Mutations in an antibody Fv designed against an HTH arsR-type domain-containing protein

The target is an HTH arsR-type domain-containing protein: MESLGNPTRLRIYRMLVRAGYDGLPVGGLQQKLDIPGSTLSHHCRNLIEAGLMTQERIGTTLVCRANYKAMSALIGYLSDECCADGACEDVREAAKA

Starting heavy chain (HC) and light chain (LC), each numbered sequentially: VH: QVQLQESGPGLVKPSETLSLTCTVSGFSVSFYDWHWVRQAPGKGLEWLGVIEDDGIKYYNTPFTSRLTISVDTSKNQFSLKLSSVTAADTAVYYCAREDGYAIDHWGQGTLVTVSS VL: EIVLTQSPDFQSVTPKEKVTITCRASQSVWRFLHWYQQKPDQSPKLLIKHASTLESGIPSRFSGSGSGTDFTLTINSLEAEDAATYYCQQSFYNQRTFGQGTKLEIK

All structures and binding outcomes here are predicted rather than measured.

The first round puts histidine in place of HC Tyr101, whose contacts are unknown because the starting design cannot be placed reliably on the target. Introducing histidine lowers predicted affinity, so the starting sequence remains the working design. The variant's placement is also uncertain, leaving the loss unexplained.

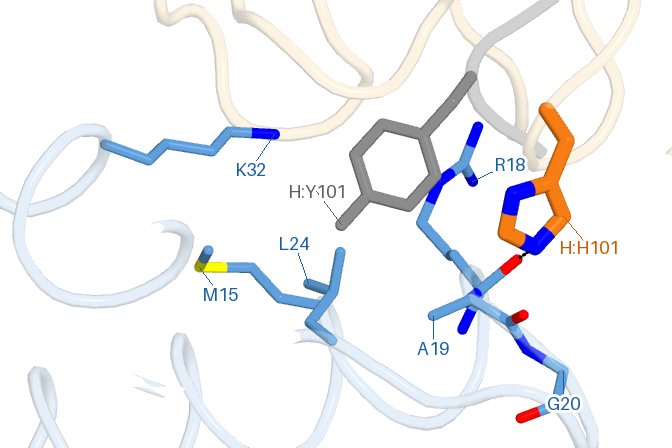
Histidine (orange) in place of HC Tyr101 (gray), with target residues including Met15, Arg18 and Ala19 in blue. These views use one predicted model apiece and draw its polar contacts as dashes; a bond that most other predictions lack is treated as absent in the text.

Round two puts methionine in place of LC Phe32, whose contacts are likewise unknown. For this binder, the mutation helps predicted binding, and it enters the working design. The complex is now well defined, with methionine against target Leu24 and Lys32. A flexible, nonpolar chain may fit their hydrocarbon surfaces better than a rigid ring.

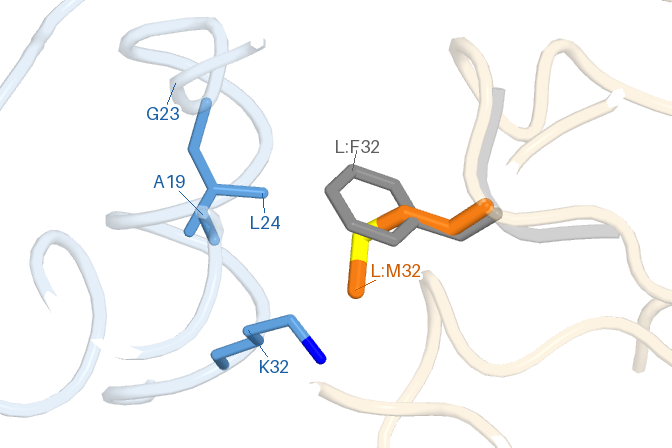
Methionine in place of LC Phe32, with target Leu24 and Lys32.

Round three tests aspartate in place of LC Asn94, which rests against target Lys32 and hydrogen-bonds to its backbone. This variant's modelled binding is far weaker than the working design's, and its placement becomes unreliable. Although lysine could attract it, the aspartate side chain cannot donate a hydrogen bond to a backbone carbonyl, which may matter more.

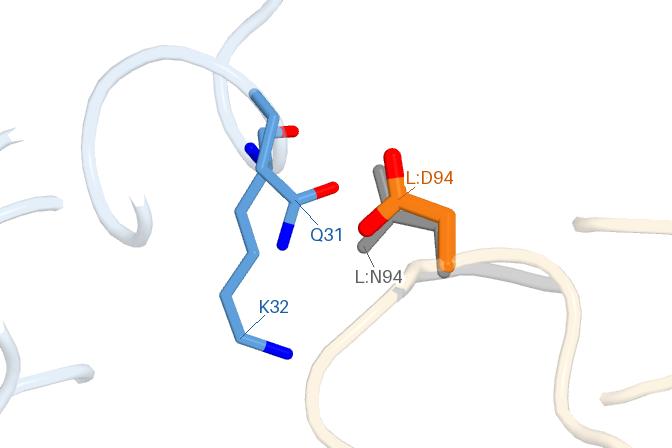
Aspartate in place of LC Asn94, overlaid on the earlier pose, with target Gln31 and Lys32.

Round four tries glutamine in place of the same LC Asn94, the partner of target Lys32. Set against the working design, its predicted affinity comes out behind. Glutamine bonds to the backbone of target Gln31 and Lys32, and HC Tyr101 gains contact with that lysine, but the LC Phe92 backbone loses its bond to target Gln31. The longer amide may displace its own loop.

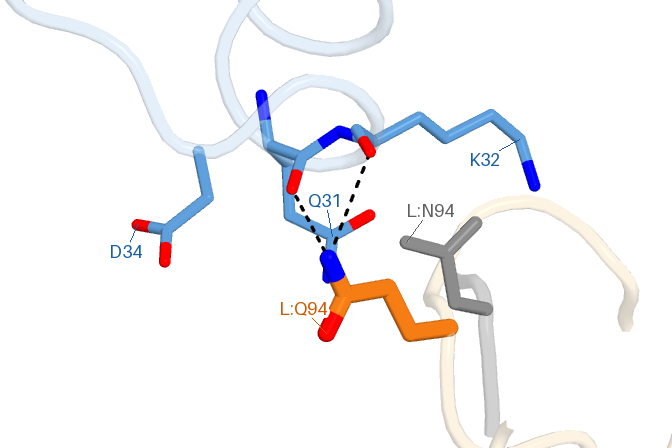
Glutamine in place of LC Asn94, with target Gln31, Lys32 and Asp34.

Round five puts isoleucine in place of HC Tyr101, which now hydrogen-bonds to the target's Met15 backbone and lies against its Arg18 and Ala19. The variant is predicted to underperform the working design by a wide margin. No dependable complex emerges, and the short, branched chain probably lacks tyrosine's reach as well as its hydroxyl.

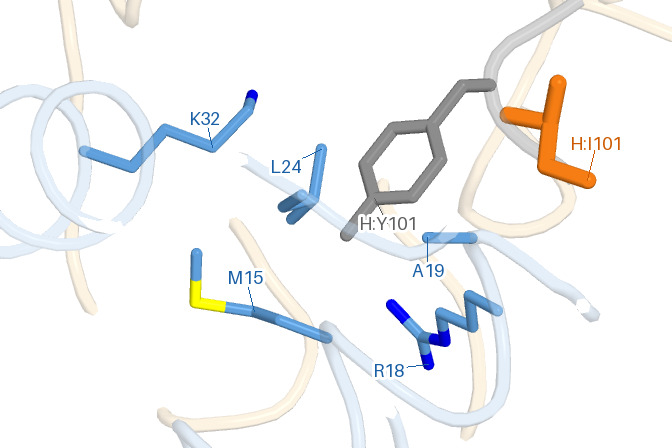
Isoleucine in place of HC Tyr101, with target Met15, Arg18 and Ala19.

Round six tests arginine in place of LC Ser91, whose backbone hydrogen-bonds to target Lys32. Introducing arginine sharply lowers computed affinity. The binding geometry becomes uncertain, plausibly because a large, positive side chain crowds the loop or repels the lysine.

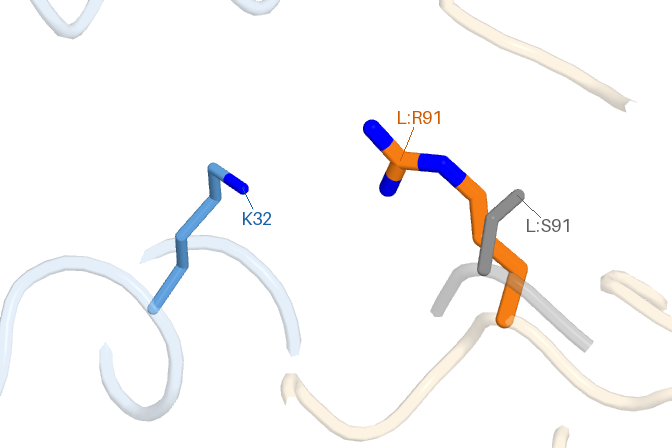
Arginine in place of LC Ser91, with target Lys32.

Round seven tries methionine in place of HC Tyr101, which contacts target Met15, Arg18 and Ala19. For this binder, the mutation hinders predicted binding. Methionine touches target Ala19, Leu24 and Lys32, and new hydrogen bonds link HC Phe31, HC Tyr58 and LC His50 to target Arg18, Lys32 and Asp22, respectively. These apparently fail to replace the tyrosine ring and its bond to target Met15.

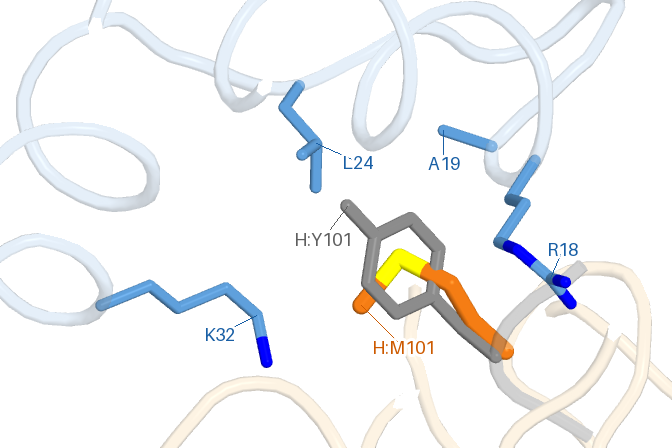
Methionine in place of HC Tyr101, with the old binder overlaid on the new pose beside target Arg18, Ala19, Leu24 and Lys32.

Round eight puts tyrosine in place of LC Phe92, which touches target Pro25 and Gly28 and bonds through its backbone to target Gln31 and Lys32. This variant's modelled binding is stronger, and it becomes the working design. Tyrosine keeps those contacts, reaches target Leu24 and hydrogen-bonds to the target's Gly28 backbone, while LC Arg31 settles against target Asp22. The added hydroxyl likely anchors a ring that already fits.

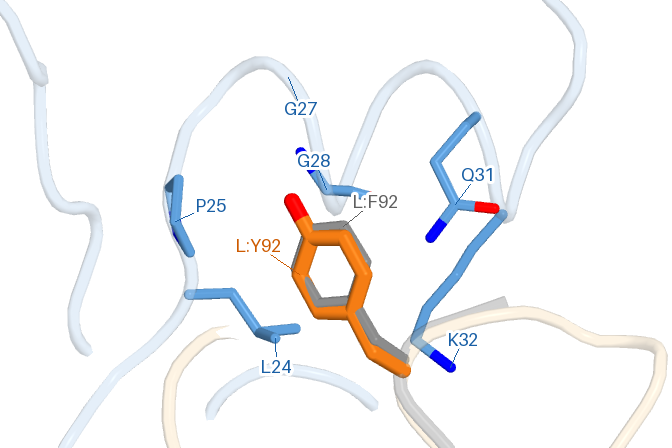
Tyrosine in place of LC Phe92, with target Leu24, Pro25, Gly28, Gln31 and Lys32.

Round nine tests tyrosine in place of HC Asp33, which forms a salt bridge with target Arg18. Its predicted affinity comes out far behind the working design's. The Fv has no reliable position, probably reflecting the lost charge pair, the added bulk or both.

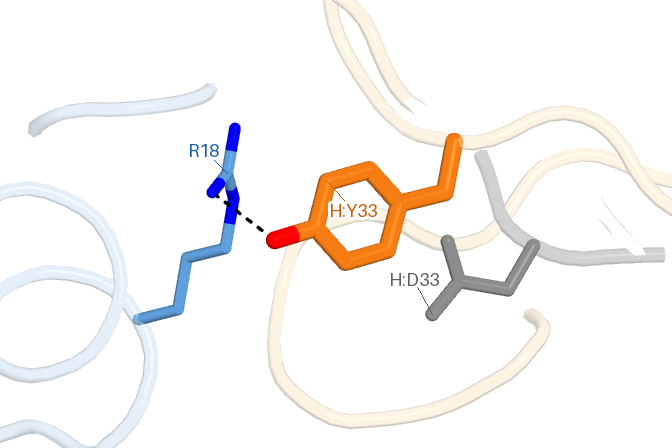
Tyrosine in place of HC Asp33, with target Arg18.

Round ten tries phenylalanine in place of LC Asn94, still bonded to the backbone of target Lys32. In the predictions, it greatly underperforms the working design and gives no well-defined complex. Like aspartate, phenylalanine lacks a side-chain hydrogen-bond donor, which may explain why both cost more than glutamine.

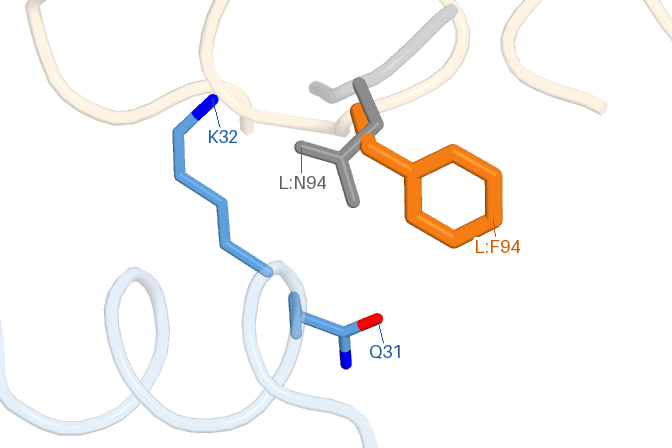
Phenylalanine in place of LC Asn94, with target Gln31 and Lys32.

Round eleven puts glutamate in place of LC Arg31, which lies against target Asp22 in a salt bridge. Introducing glutamate lowers expected affinity. Like charges now sit together, LC Trp30 loses its bond to target Gly23, and LC Tyr92 leaves target Leu24. The arginine contact may therefore steady its neighbours.

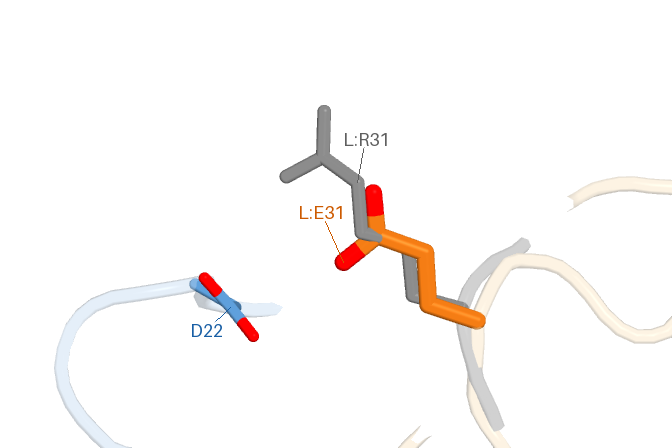
Glutamate in place of LC Arg31, with target Asp22.

Round twelve tests tyrosine in place of the same LC Arg31, paired with target Asp22. For this binder, tyrosine severely hinders predicted binding. It makes no lasting target contact, and the same neighbouring interactions disappear. Losing the arginine pairing is the likely shared cause, though the contacts do not explain why tyrosine fares worse than glutamate.

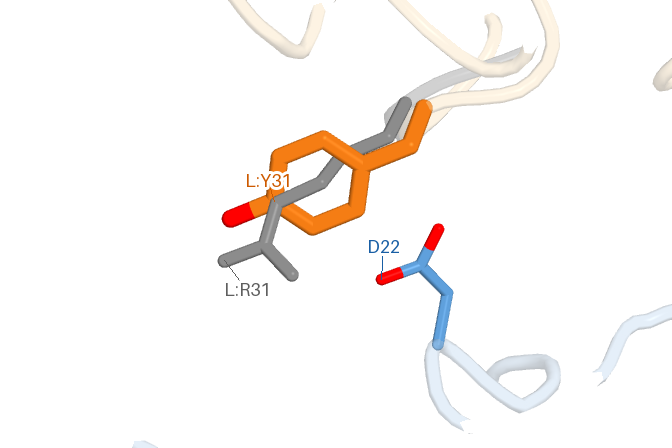
Tyrosine in place of LC Arg31, with target Asp22.

Round thirteen tries tryptophan in place of LC Met32, which sits against target Leu24. This variant's computed binding is much weaker than the working design's, even though tryptophan touches target Ala19 and Asp22 as well as Leu24. Together with the original phenylalanine, this suggests that bulky rings fit poorly here.

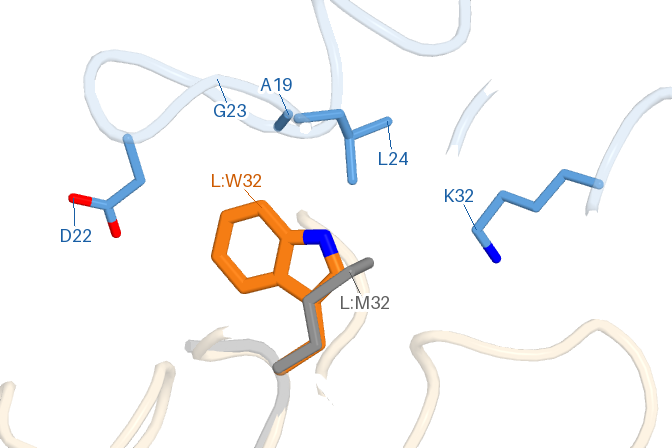
Tryptophan in place of LC Met32, with target Ala19, Asp22 and Leu24.

Round fourteen puts methionine in place of LC Trp30, which covers target Pro25 and Val63 and hydrogen-bonds to the target's Gly23 backbone. Set against the working design, its predicted affinity falls far behind. No trustworthy placement remains, presumably because methionine supplies neither the broad indole face nor its NH donor.

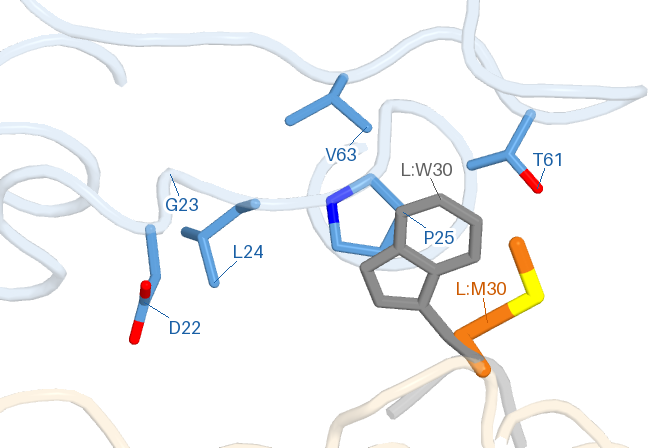
Methionine in place of LC Trp30, with target Gly23, Pro25 and Val63.

Round fifteen tests histidine in place of HC Tyr58, which hydrogen-bonds to target Arg11. The variant roughly matches the working design in predicted binding and is not carried forward. Histidine only grazes that arginine, suggesting that the bond contributes little.

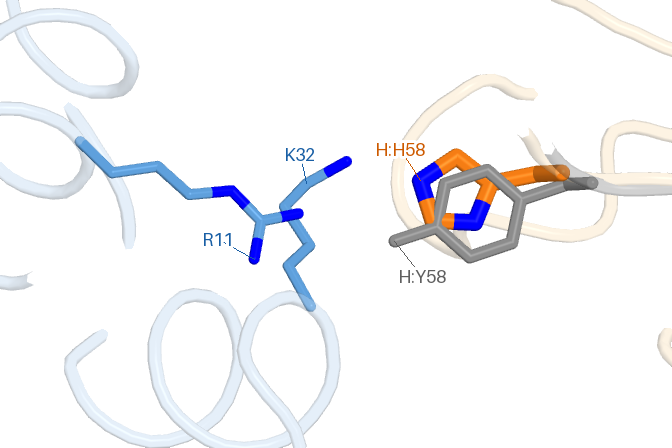
Histidine in place of HC Tyr58, with target Arg11 and Lys32.

Round sixteen tries glycine in place of LC Tyr93, which leans on target Gln31. Introducing glycine lowers modelled affinity. Its backbone bonds to target Lys32, while HC Asp54, Tyr58 and Tyr101 gain contacts with target Arg11, Lys32 and Leu24, respectively. However, LC Trp30, Arg31 and Tyr92 lose their respective bond or packing with target Gly23, Asp22 and Leu24, so a more flexible loop may loosen the LC's hold.

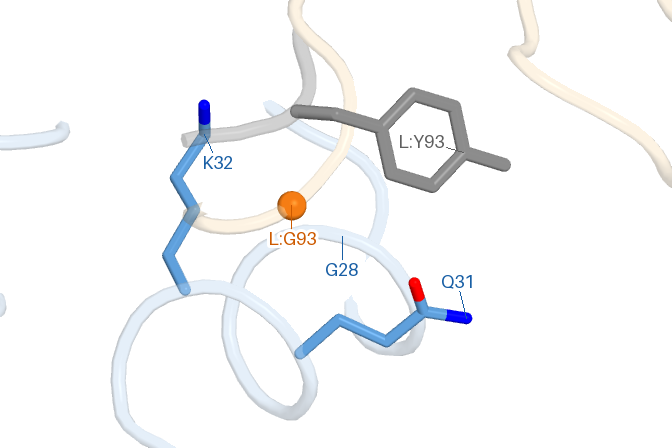
Glycine in place of LC Tyr93, with target Gly28, Gln31 and Lys32.

Round seventeen puts arginine in place of HC Gly100, which only brushes target Arg18. For this binder, the mutation helps predicted binding and joins the working design. The new side chain lies against target Arg18, while LC Tyr92 loses contact with target Pro25. Added packing may outweigh repulsion because HC Asp33 and Asp53 offset the target arginine's charge.

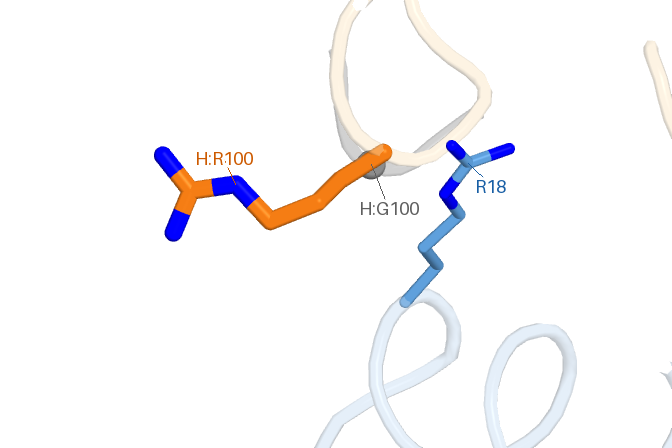
Arginine in place of HC Gly100, with target Arg18.

The best design combines methionine in place of LC Phe32, tyrosine in place of LC Phe92 and arginine in place of HC Gly100. It has a confidently modelled interface and is predicted to bind far better than the start.

Final sequence: VH: QVQLQESGPGLVKPSETLSLTCTVSGFSVSFYDWHWVRQAPGKGLEWLGVIEDDGIKYYNTPFTSRLTISVDTSKNQFSLKLSSVTAADTAVYYCAREDRYAIDHWGQGTLVTVSS VL: EIVLTQSPDFQSVTPKEKVTITCRASQSVWRMLHWYQQKPDQSPKLLIKHASTLESGIPSRFSGSGSGTDFTLTINSLEAEDAATYYCQQSYYNQRTFGQGTKLEIK

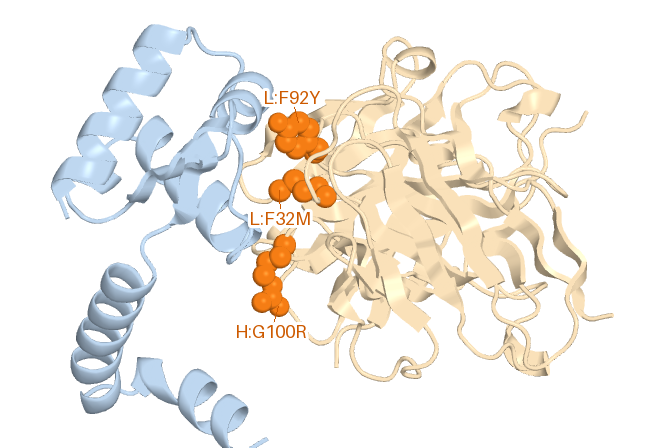
The final complex, with the target pale blue, the binder pale orange and the mutated side chains as orange spheres.

On the HC side, the predictions favor acidic residues facing the target's helical arginines: HC Asp33 pairs with target Arg18, and HC Asp53, untested here, with target Arg14 and Arg18. They also favor arginine at HC 100 for packing and tyrosine at HC 101 to reach the target's Met15 backbone. HC 58, near target Arg11, tolerates histidine.

On the LC side, they favor hydrogen-bond donors for the target's backbone: LC Trp30 for target Gly23, LC Tyr92 for target Gly28 and the short amide of LC Asn94 for target Lys32. Around these, they prefer positive LC Arg31 beside target Asp22, flexible LC Met32 on target Leu24, small LC Ser91, and aromatic LC Tyr93 against target Gln31. They disfavor removing those donors or charge partners, placing bulky rings at LC 32 or arginine at LC 91, and trading established interactions for new contacts elsewhere.